Antibody Fv variants against a Bacteroidaceae RNA-binding protein

A tyrosine on a helix sat at the heart of this site on a Bacteroidaceae RNA-binding protein, with a lysine and an aspartate one turn before it and a threonine and a phenylalanine one turn after. Every structure and outcome here was computed, and none was measured at the bench.

Target: MELSVKDRLYLPTFLPARGNFKEFNLKKEILRKIAIGDEERKTINLRENAEDKRIEWDVEKEHPLEVEFSADEMAYWKI

Starting Fv: VH: EVKLLESGGGLVQPGGSLKLSCAASGFTFSNYLMNWVRQAPGKGLEWIGEIPPNDGRTNYTPSLKDKFIISRDNAKNTLYLQMIKVRSEDTALYYCVRQGLFKKGGLSWGQGTLVTVSA VL: QAVVTQESALTTSPGETVTLTCRSSTGAMSPLRYLNWVQEKPDHLFTGLIGGISNRLPGVPARFSGSLIGDKAALTITGAQTEDEAIYFCALDYNVRLVFGGGTKLTVL

Computed backbone of the complex, before any changes:
Amino acid sequence: MELSVKDRLYLPTFLPARGNFKEFNLKKEILRKIAIGDEERKTINLRENAEDKRIEWDVEKEHPLEVEFSADEMAYWKI
Amino acid sequence: EVKLLESGGGLVQPGGSLKLSCAASGFTFSNYLMNWVRQAPGKGLEWIGEIPPNDGRTNYTPSLKDKFIISRDNAKNTLYLQMIKVRSEDTALYYCVRQGLFKKGGLSWGQGTLVTVSA
Amino acid sequence: QAVVTQESALTTSPGETVTLTCRSSTGAMSPLRYLNWVQEKPDHLFTGLIGGISNRLPGVPARFSGSLIGDKAALTITGAQTEDEAIYFCALDYNVRLVFGGGTKLTVL
């Protein structure tokens, strides 16, 4: 599937804070797959707005993330 | 089937406080980003802010930060807007708006609740 | 500072095809820039039409479609009807906020 930067910033808010061992590993793998790495952060100028602490980035510089999730991962976040 | 029902609007004096509610039904409330939007008489639409499903972190239009507090109770399928120290410029219809994420997208609207700020 | 610009008014007739456009000051619209279309009818009744540039919301008539045309997002009404007389807003999801256009008043004879 194809994810935007906003999708990747918001996806963790769907994931439970607690879970069993299997659920923890699923969460960890999802978060790894969607992570915005240091080079990407620089490219899109990912930053916190000083005035209101809102997260901002240069939308015109982002590229879609092509990512595959397992059936268990898809079921875990209920999308 | 998606229903959003705002309530708690009414007449309030400048400097007063008011808490609006939005009862949601027909969808899994905890799976959606929720927004408040307002329309003052004769004006366009103004985004107030958003609240993500499970994080509690809110984002606001900068000029409205510290005046409005958005919260949600996922167990009660309810979105809230606390308004503080209201001014005449806050007179508007206030709308509860469900926002889809990813490719689903789209905005689902309530009918609005009227807040009138009058001395 | 994102500014979203729409035509202020358009006139059409029943049965005609009309296209409303939505432009962002921050650059060309793209499939990653999630844009919504909303219809306002009297008295201040808002109905979502399109999400994600082209995804018609449930219950929205098939005559409404969303697309990209050049640098803009577009709402096309194929075979306009008198009940389509309304104000149409686009809403751009930009940097963790919704930015609304000024709205297009569509008149259907």

Binder residues are marked HC (heavy chain) or LC (light chain) and numbered sequentially along each chain; unmarked residues belong to the target. In the starting model, HC loops surrounded Tyr10, Thr13 and Phe14, while LC loops met Lys6, Asp7 and the stretch around Trp57. Each variant was built on and compared with the working design, the best so far.

Variant 1. With HC S30R, P52V and L101Y, predicted binding fell. In CDR-H3, HC Leu101 had packed against Tyr10 and Phe14; the bulkier tyrosine kept Phe14 and reached Ile79 but left Tyr10, a possible cost. HC Val52 preserved the proline's contacts, and HC Arg30 found no steady partner.

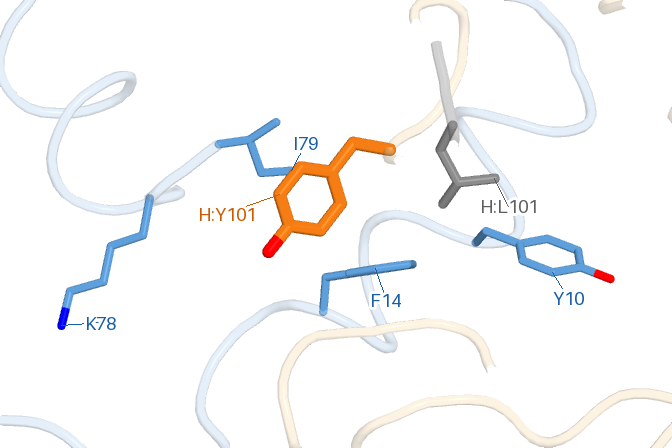
HC L101Y near Tyr10, Phe14 and Ile79, with the old side chain gray, the new one orange and target residues blue. Dashes in these pictures mark polar contacts in a single prediction; the discussion ignores those that don't recur across predictions.

Variant 2. LC T26A, Y94E and V96I tied with the working design in predicted binding, and were not kept. In CDR-L3, LC Glu94 packed on Val59 as the tyrosine had, and LC Ile96 retained Tyr10 and Trp57 while trading Arg54 for Ile55. LC position 26 remained peripheral.

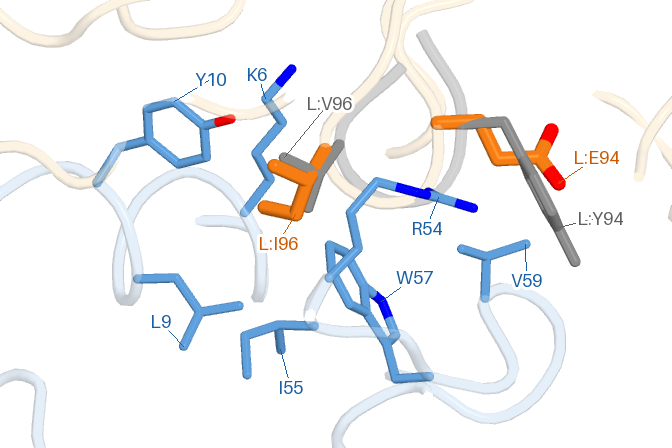
LC V96I and Y94E with Tyr10, Arg54, Ile55, Trp57 and Val59.

Variant 3. LC Y34G, Y94N and N95G probably impaired binding, by the prediction. Removing the LC Tyr34 side chain from CDR-L1 cost its packing and its hydrogen bond to Asp7. LC Gly95 lost the asparagine's bond to the Trp57 backbone, and LC Asn94 only grazed Val59.

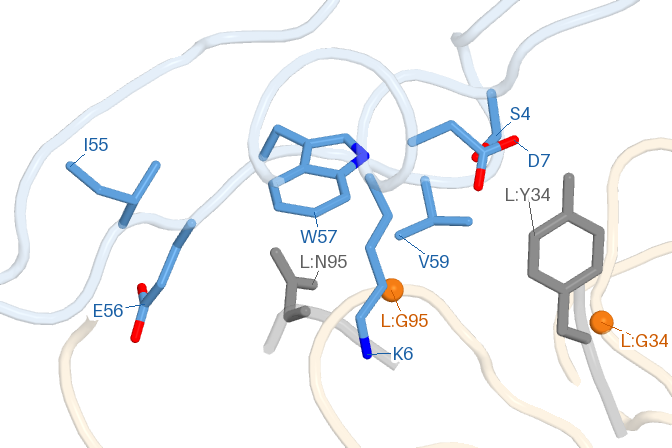
LC N95G and Y34G with Ser4, Asp7, Trp57 and Val59.

Variant 4. Predicted binding after LC L32G, N95S and V96L was stronger, and this became the working design. LC Ser95 kept the hydrogen bond to the Trp57 backbone with a smaller side chain. LC Leu96 held Tyr10 and Trp57 and exchanged Arg54 for Lys6, perhaps filling that space better than valine. LC Gly32 gave up the leucine's packing on Ser4 and Glu62 through Pro64, which was apparently dispensable. Elsewhere, HC Asn59 gained a hydrogen bond to Tyr10, and HC Lys103 a salt bridge to Glu2.

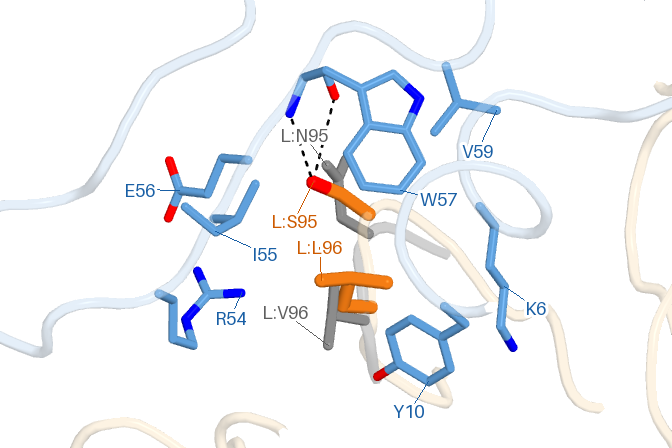
LC V96L and N95S with Lys6, Tyr10, Arg54 and Trp57.

Variant 5. HC N31S and N54L with LC S95V left the Fv binding less tightly in the model. In CDR-H2, HC Leu54 added packing from Phe14 to Pro16 but could not replace the asparagine's side-chain bond to the Thr13 backbone. LC Val95 likewise lost the bond to Trp57, suggesting that these backbone groups favored polar partners. HC position 31 hardly touched the target.

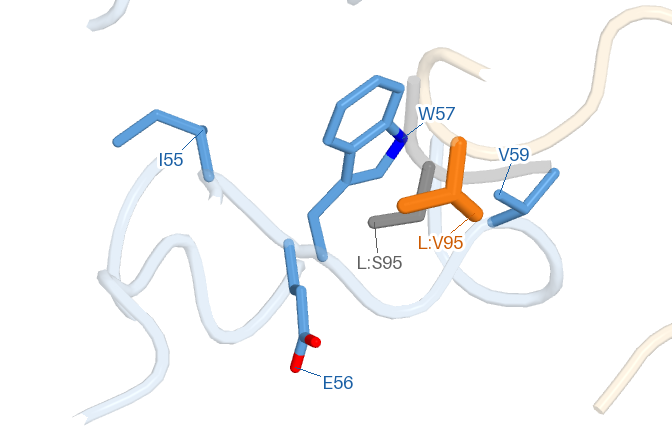
LC S95V beside Glu56 and Trp57.

Variant 6. The computed verdict on HC E50W and N54F with LC L96V was worse binding. HC Trp50 still hydrogen-bonded to Tyr10 but put a neutral ring against Lys6. HC Phe54, like leucine, exchanged a side-chain hydrogen bond for packing. LC Val96 kept only Trp57, losing Lys6 and Tyr10.

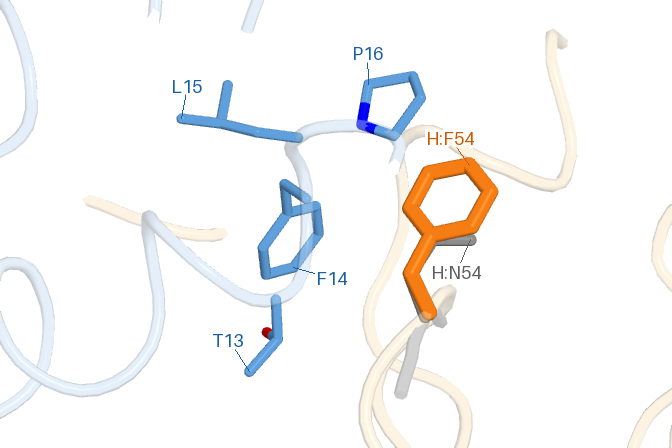
HC N54F with Thr13, Phe14, Leu15 and Pro16.

Variant 7. With HC L101Y and LC Y34N and Y94I, predicted binding dropped sharply. The complex could not be placed reliably, so the new contacts were unknown. Previously, HC Leu101 had packed on Phe14, LC Tyr34 had bonded to Asp7, and LC Tyr94 to Glu60 and the Val59 backbone.

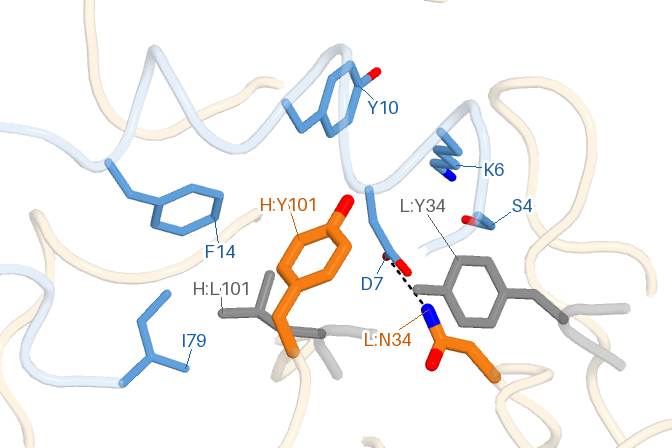
HC L101Y and LC Y34N with Lys6, Asp7, Tyr10 and Phe14.

Variant 8. LC T26H and P31D had the predicted advantage over the working design and were carried forward. Their own contacts did not explain it: LC His26 only brushed Glu60, and LC Asp31 sat near the like-charged Glu62. Replacing the proline may have let CDR-L1 resettle, since LC Arg33 left Val59 for a salt bridge with Glu2, and LC Tyr34 moved its hydrogen bonding from Asp7 to Ser4 and the Val5 backbone.

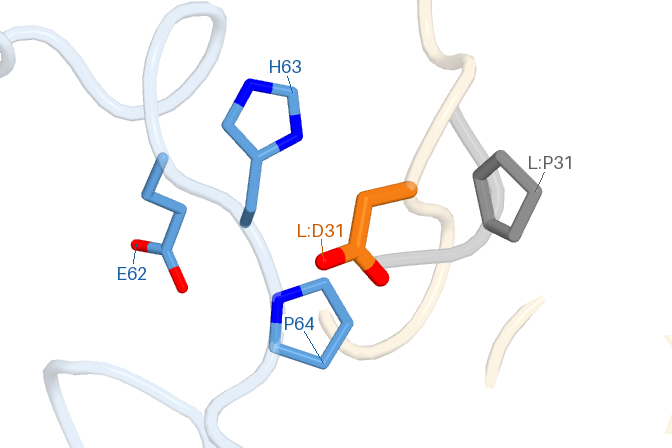
LC P31D near Glu62, His63 and Pro64, with the old binder laid onto the new pose.

Variant 9. HC Y32N and N54R with LC R33S were predicted to impair binding severely. LC Ser33 lost the arginine's salt bridges to Glu2 and Asp7. HC Arg54 directed its side-chain bond to the Phe14 backbone instead of Thr13, while HC position 32 remained marginal. The HC Glu50 salt bridge to Lys6 also disappeared, as did HC Phe102 packing on Leu11.

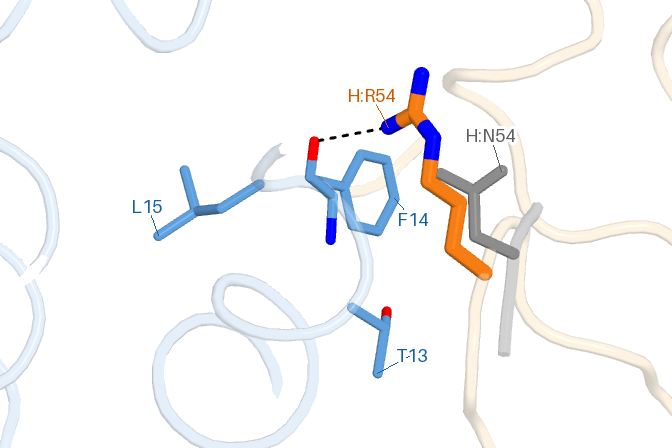
HC N54R beside Thr13, Phe14 and Leu15.

Variant 10. Modelled binding after HC Q99E was stronger, and the substitution joined the working design. This CDR-H3 glutamine had scarcely reached Lys6, whereas glutamate, similar in size but negatively charged, formed a salt bridge with it. As the only substitution, it could be credited with the gain, most likely through that pairing. LC Arg33 also returned to Val59, and LC Tyr34 to Asp7.

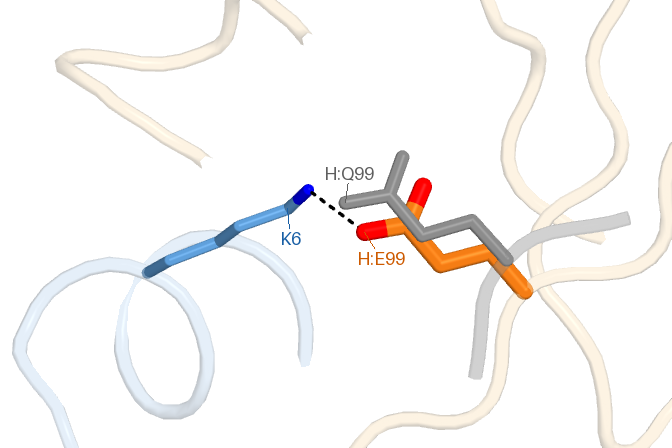
HC Q99E beside Lys6.

Variant 11. HC F102L with LC H26T and R33Q left the Fv with a looser predicted hold. HC Phe102 had covered Asp7, Leu11, Phe14 and Trp77; leucine reached Ile79 but lost Leu11 and Phe14, suggesting that this hydrophobic patch suited a broad ring. LC Gln33 still packed on Val59, and LC position 26 stayed peripheral.

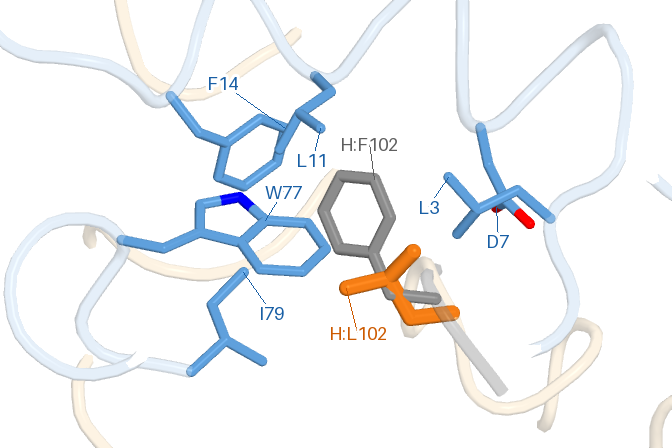
HC F102L with Leu11, Phe14, Trp77 and Ile79.

Variant 12. The computed verdict on HC N31S and P52A with LC S95N was far worse binding. HC Ala52 kept Thr13 but lost the proline's packing on Tyr10. LC Asn95 retained the Trp57 backbone bond, and HC Ser31 remained marginal. The size of the drop may have reflected indirect losses: the salt bridges from HC Glu50 to Lys6 and from HC Arg57 to Glu48, and that arginine's bond to the Lys53 backbone.

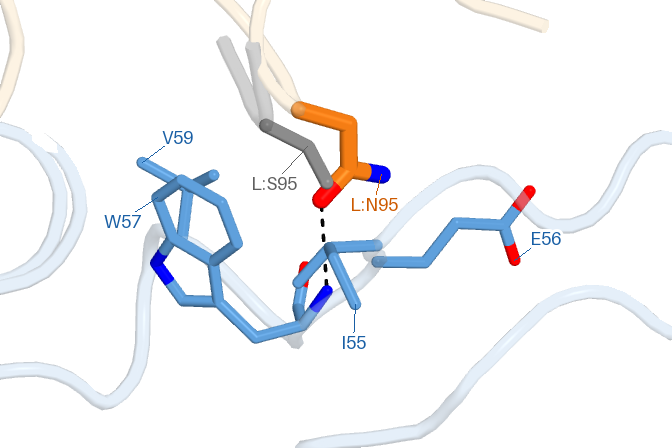
LC S95N beside Glu56 and Trp57.

Variant 13. With HC E99D, L101V and F102S, predicted binding fell steeply. HC Asp99 maintained the Lys6 salt bridge, so lost hydrophobic bulk seemed the likelier cause. HC Val101 no longer reached Lys6 or Tyr10, and HC Ser102 abandoned Leu11, Phe14 and Trp77.

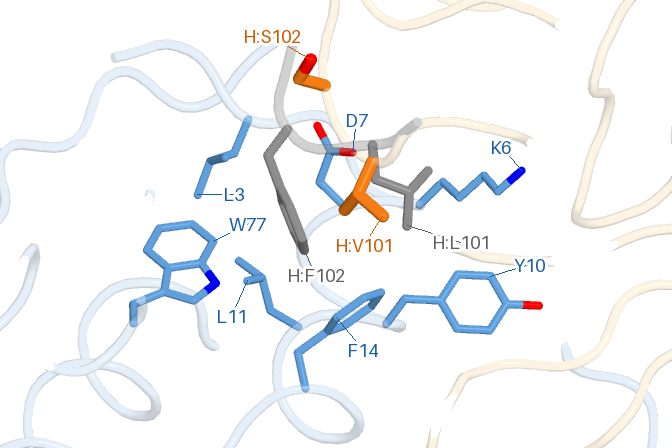
HC F102S and L101V with Tyr10, Leu11, Phe14 and Trp77.

Variant 14. Against HC P53L with LC Y94I, the working design kept the predicted advantage. LC Ile94 packed on Val59 but lacked the tyrosine's hydroxyl for bonding to Glu60. HC Leu53 still met Phe14, yet neighboring HC Asn54 lost its backbone-to-backbone bond with Thr13, perhaps because the proline had braced the loop.

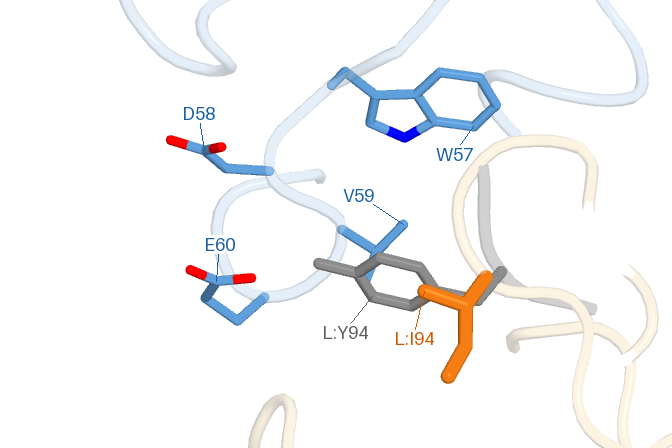
LC Y94I near Val59 and Glu60.

Variant 15. HC N54K and R57T with LC R33H were expected to weaken binding greatly. HC Lys54 lost both hydrogen bonds to Thr13, and the short HC Thr57 reached neither Glu48 nor the Lys53 backbone. LC His33 added a bond to the Val59 backbone, but HC Leu101 slipped off Lys6 and Tyr10.

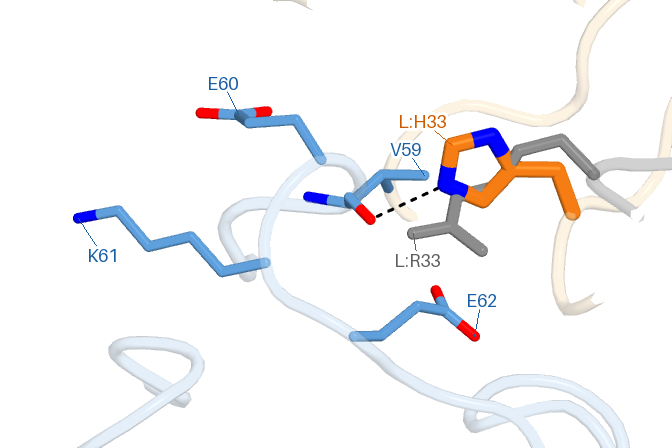
LC R33H near Val59 and Glu60.

Variant 16. Predicted binding after HC S30N with LC H26T and D93N was stronger, and all three were kept. In CDR-L3, LC Asn93 replaced the aspartate's salt bridge to Lys6 with a hydrogen bond. With HC Glu50 and HC Glu99 already pairing with that lysine, a neutral amide may have eased the crowding of negative charge. The other two positions remained peripheral, while HC Phe102 and HC Lys104 gained packing on Ile79.

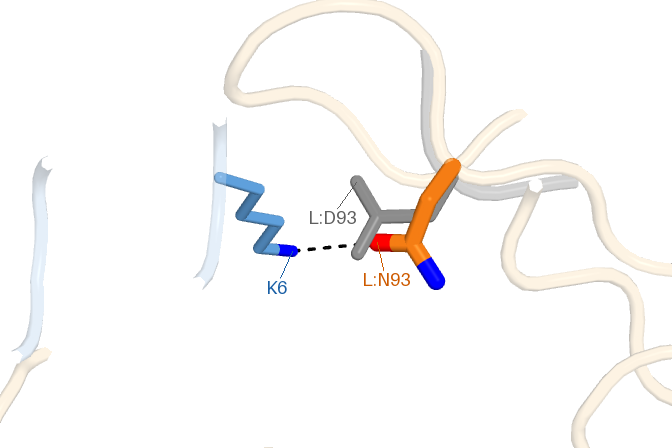
LC D93N beside Lys6.

Variant 16 was the best design overall, with a confidently modelled interface and far better predicted binding than the start. It carried HC S30N and Q99E and LC P31D, L32G, D93N, N95S and V96L.

Final Fv: VH: EVKLLESGGGLVQPGGSLKLSCAASGFTFNNYLMNWVRQAPGKGLEWIGEIPPNDGRTNYTPSLKDKFIISRDNAKNTLYLQMIKVRSEDTALYYCVREGLFKKGGLSWGQGTLVTVSA VL: QAVVTQESALTTSPGETVTLTCRSSTGAMSDGRYLNWVQEKPDHLFTGLIGGISNRLPGVPARFSGSLIGDKAALTITGAQTEDEAIYFCALNYSLRLVFGGGTKLTVL

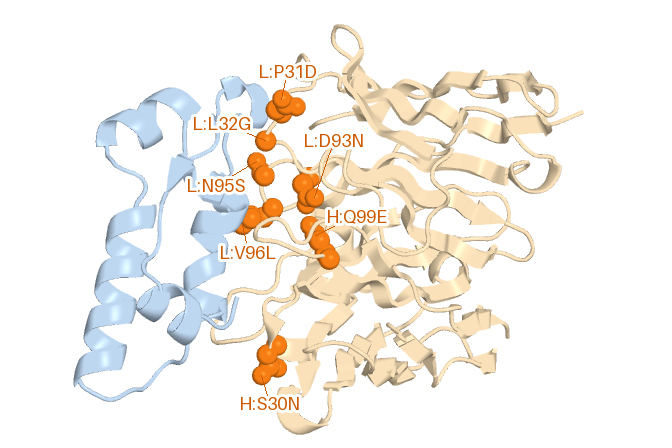
The final complex, with the target pale blue, the binder pale orange and side chains that differ from the start as orange spheres.

The predictions favored a close fit around the target's helix. Lys6 was best served by glutamates at HC 50 and 99 with a neutral amide at LC 93, although only HC Q99E was tested alone. Tyr10 suited aliphatic packing from HC Pro52, HC Leu101 and LC Leu96, and the patch of Leu11, Phe14, Trp77 and Ile79 suited the aromatic ring of HC Phe102.

Around that core, the models preferred polar partners: HC Asn54, HC Arg57 and LC Ser95 for the backbones of Thr13, Lys53 and Trp57, and tyrosines at LC 34 and 94 for Asp7 and Glu60. With the caution that these substitutions came in groups, they argued against shrinking HC 101 or 102, putting tyrosine at HC 101, replacing the CDR-H2 prolines, or trading those hydrogen bonds for extra hydrophobic contact.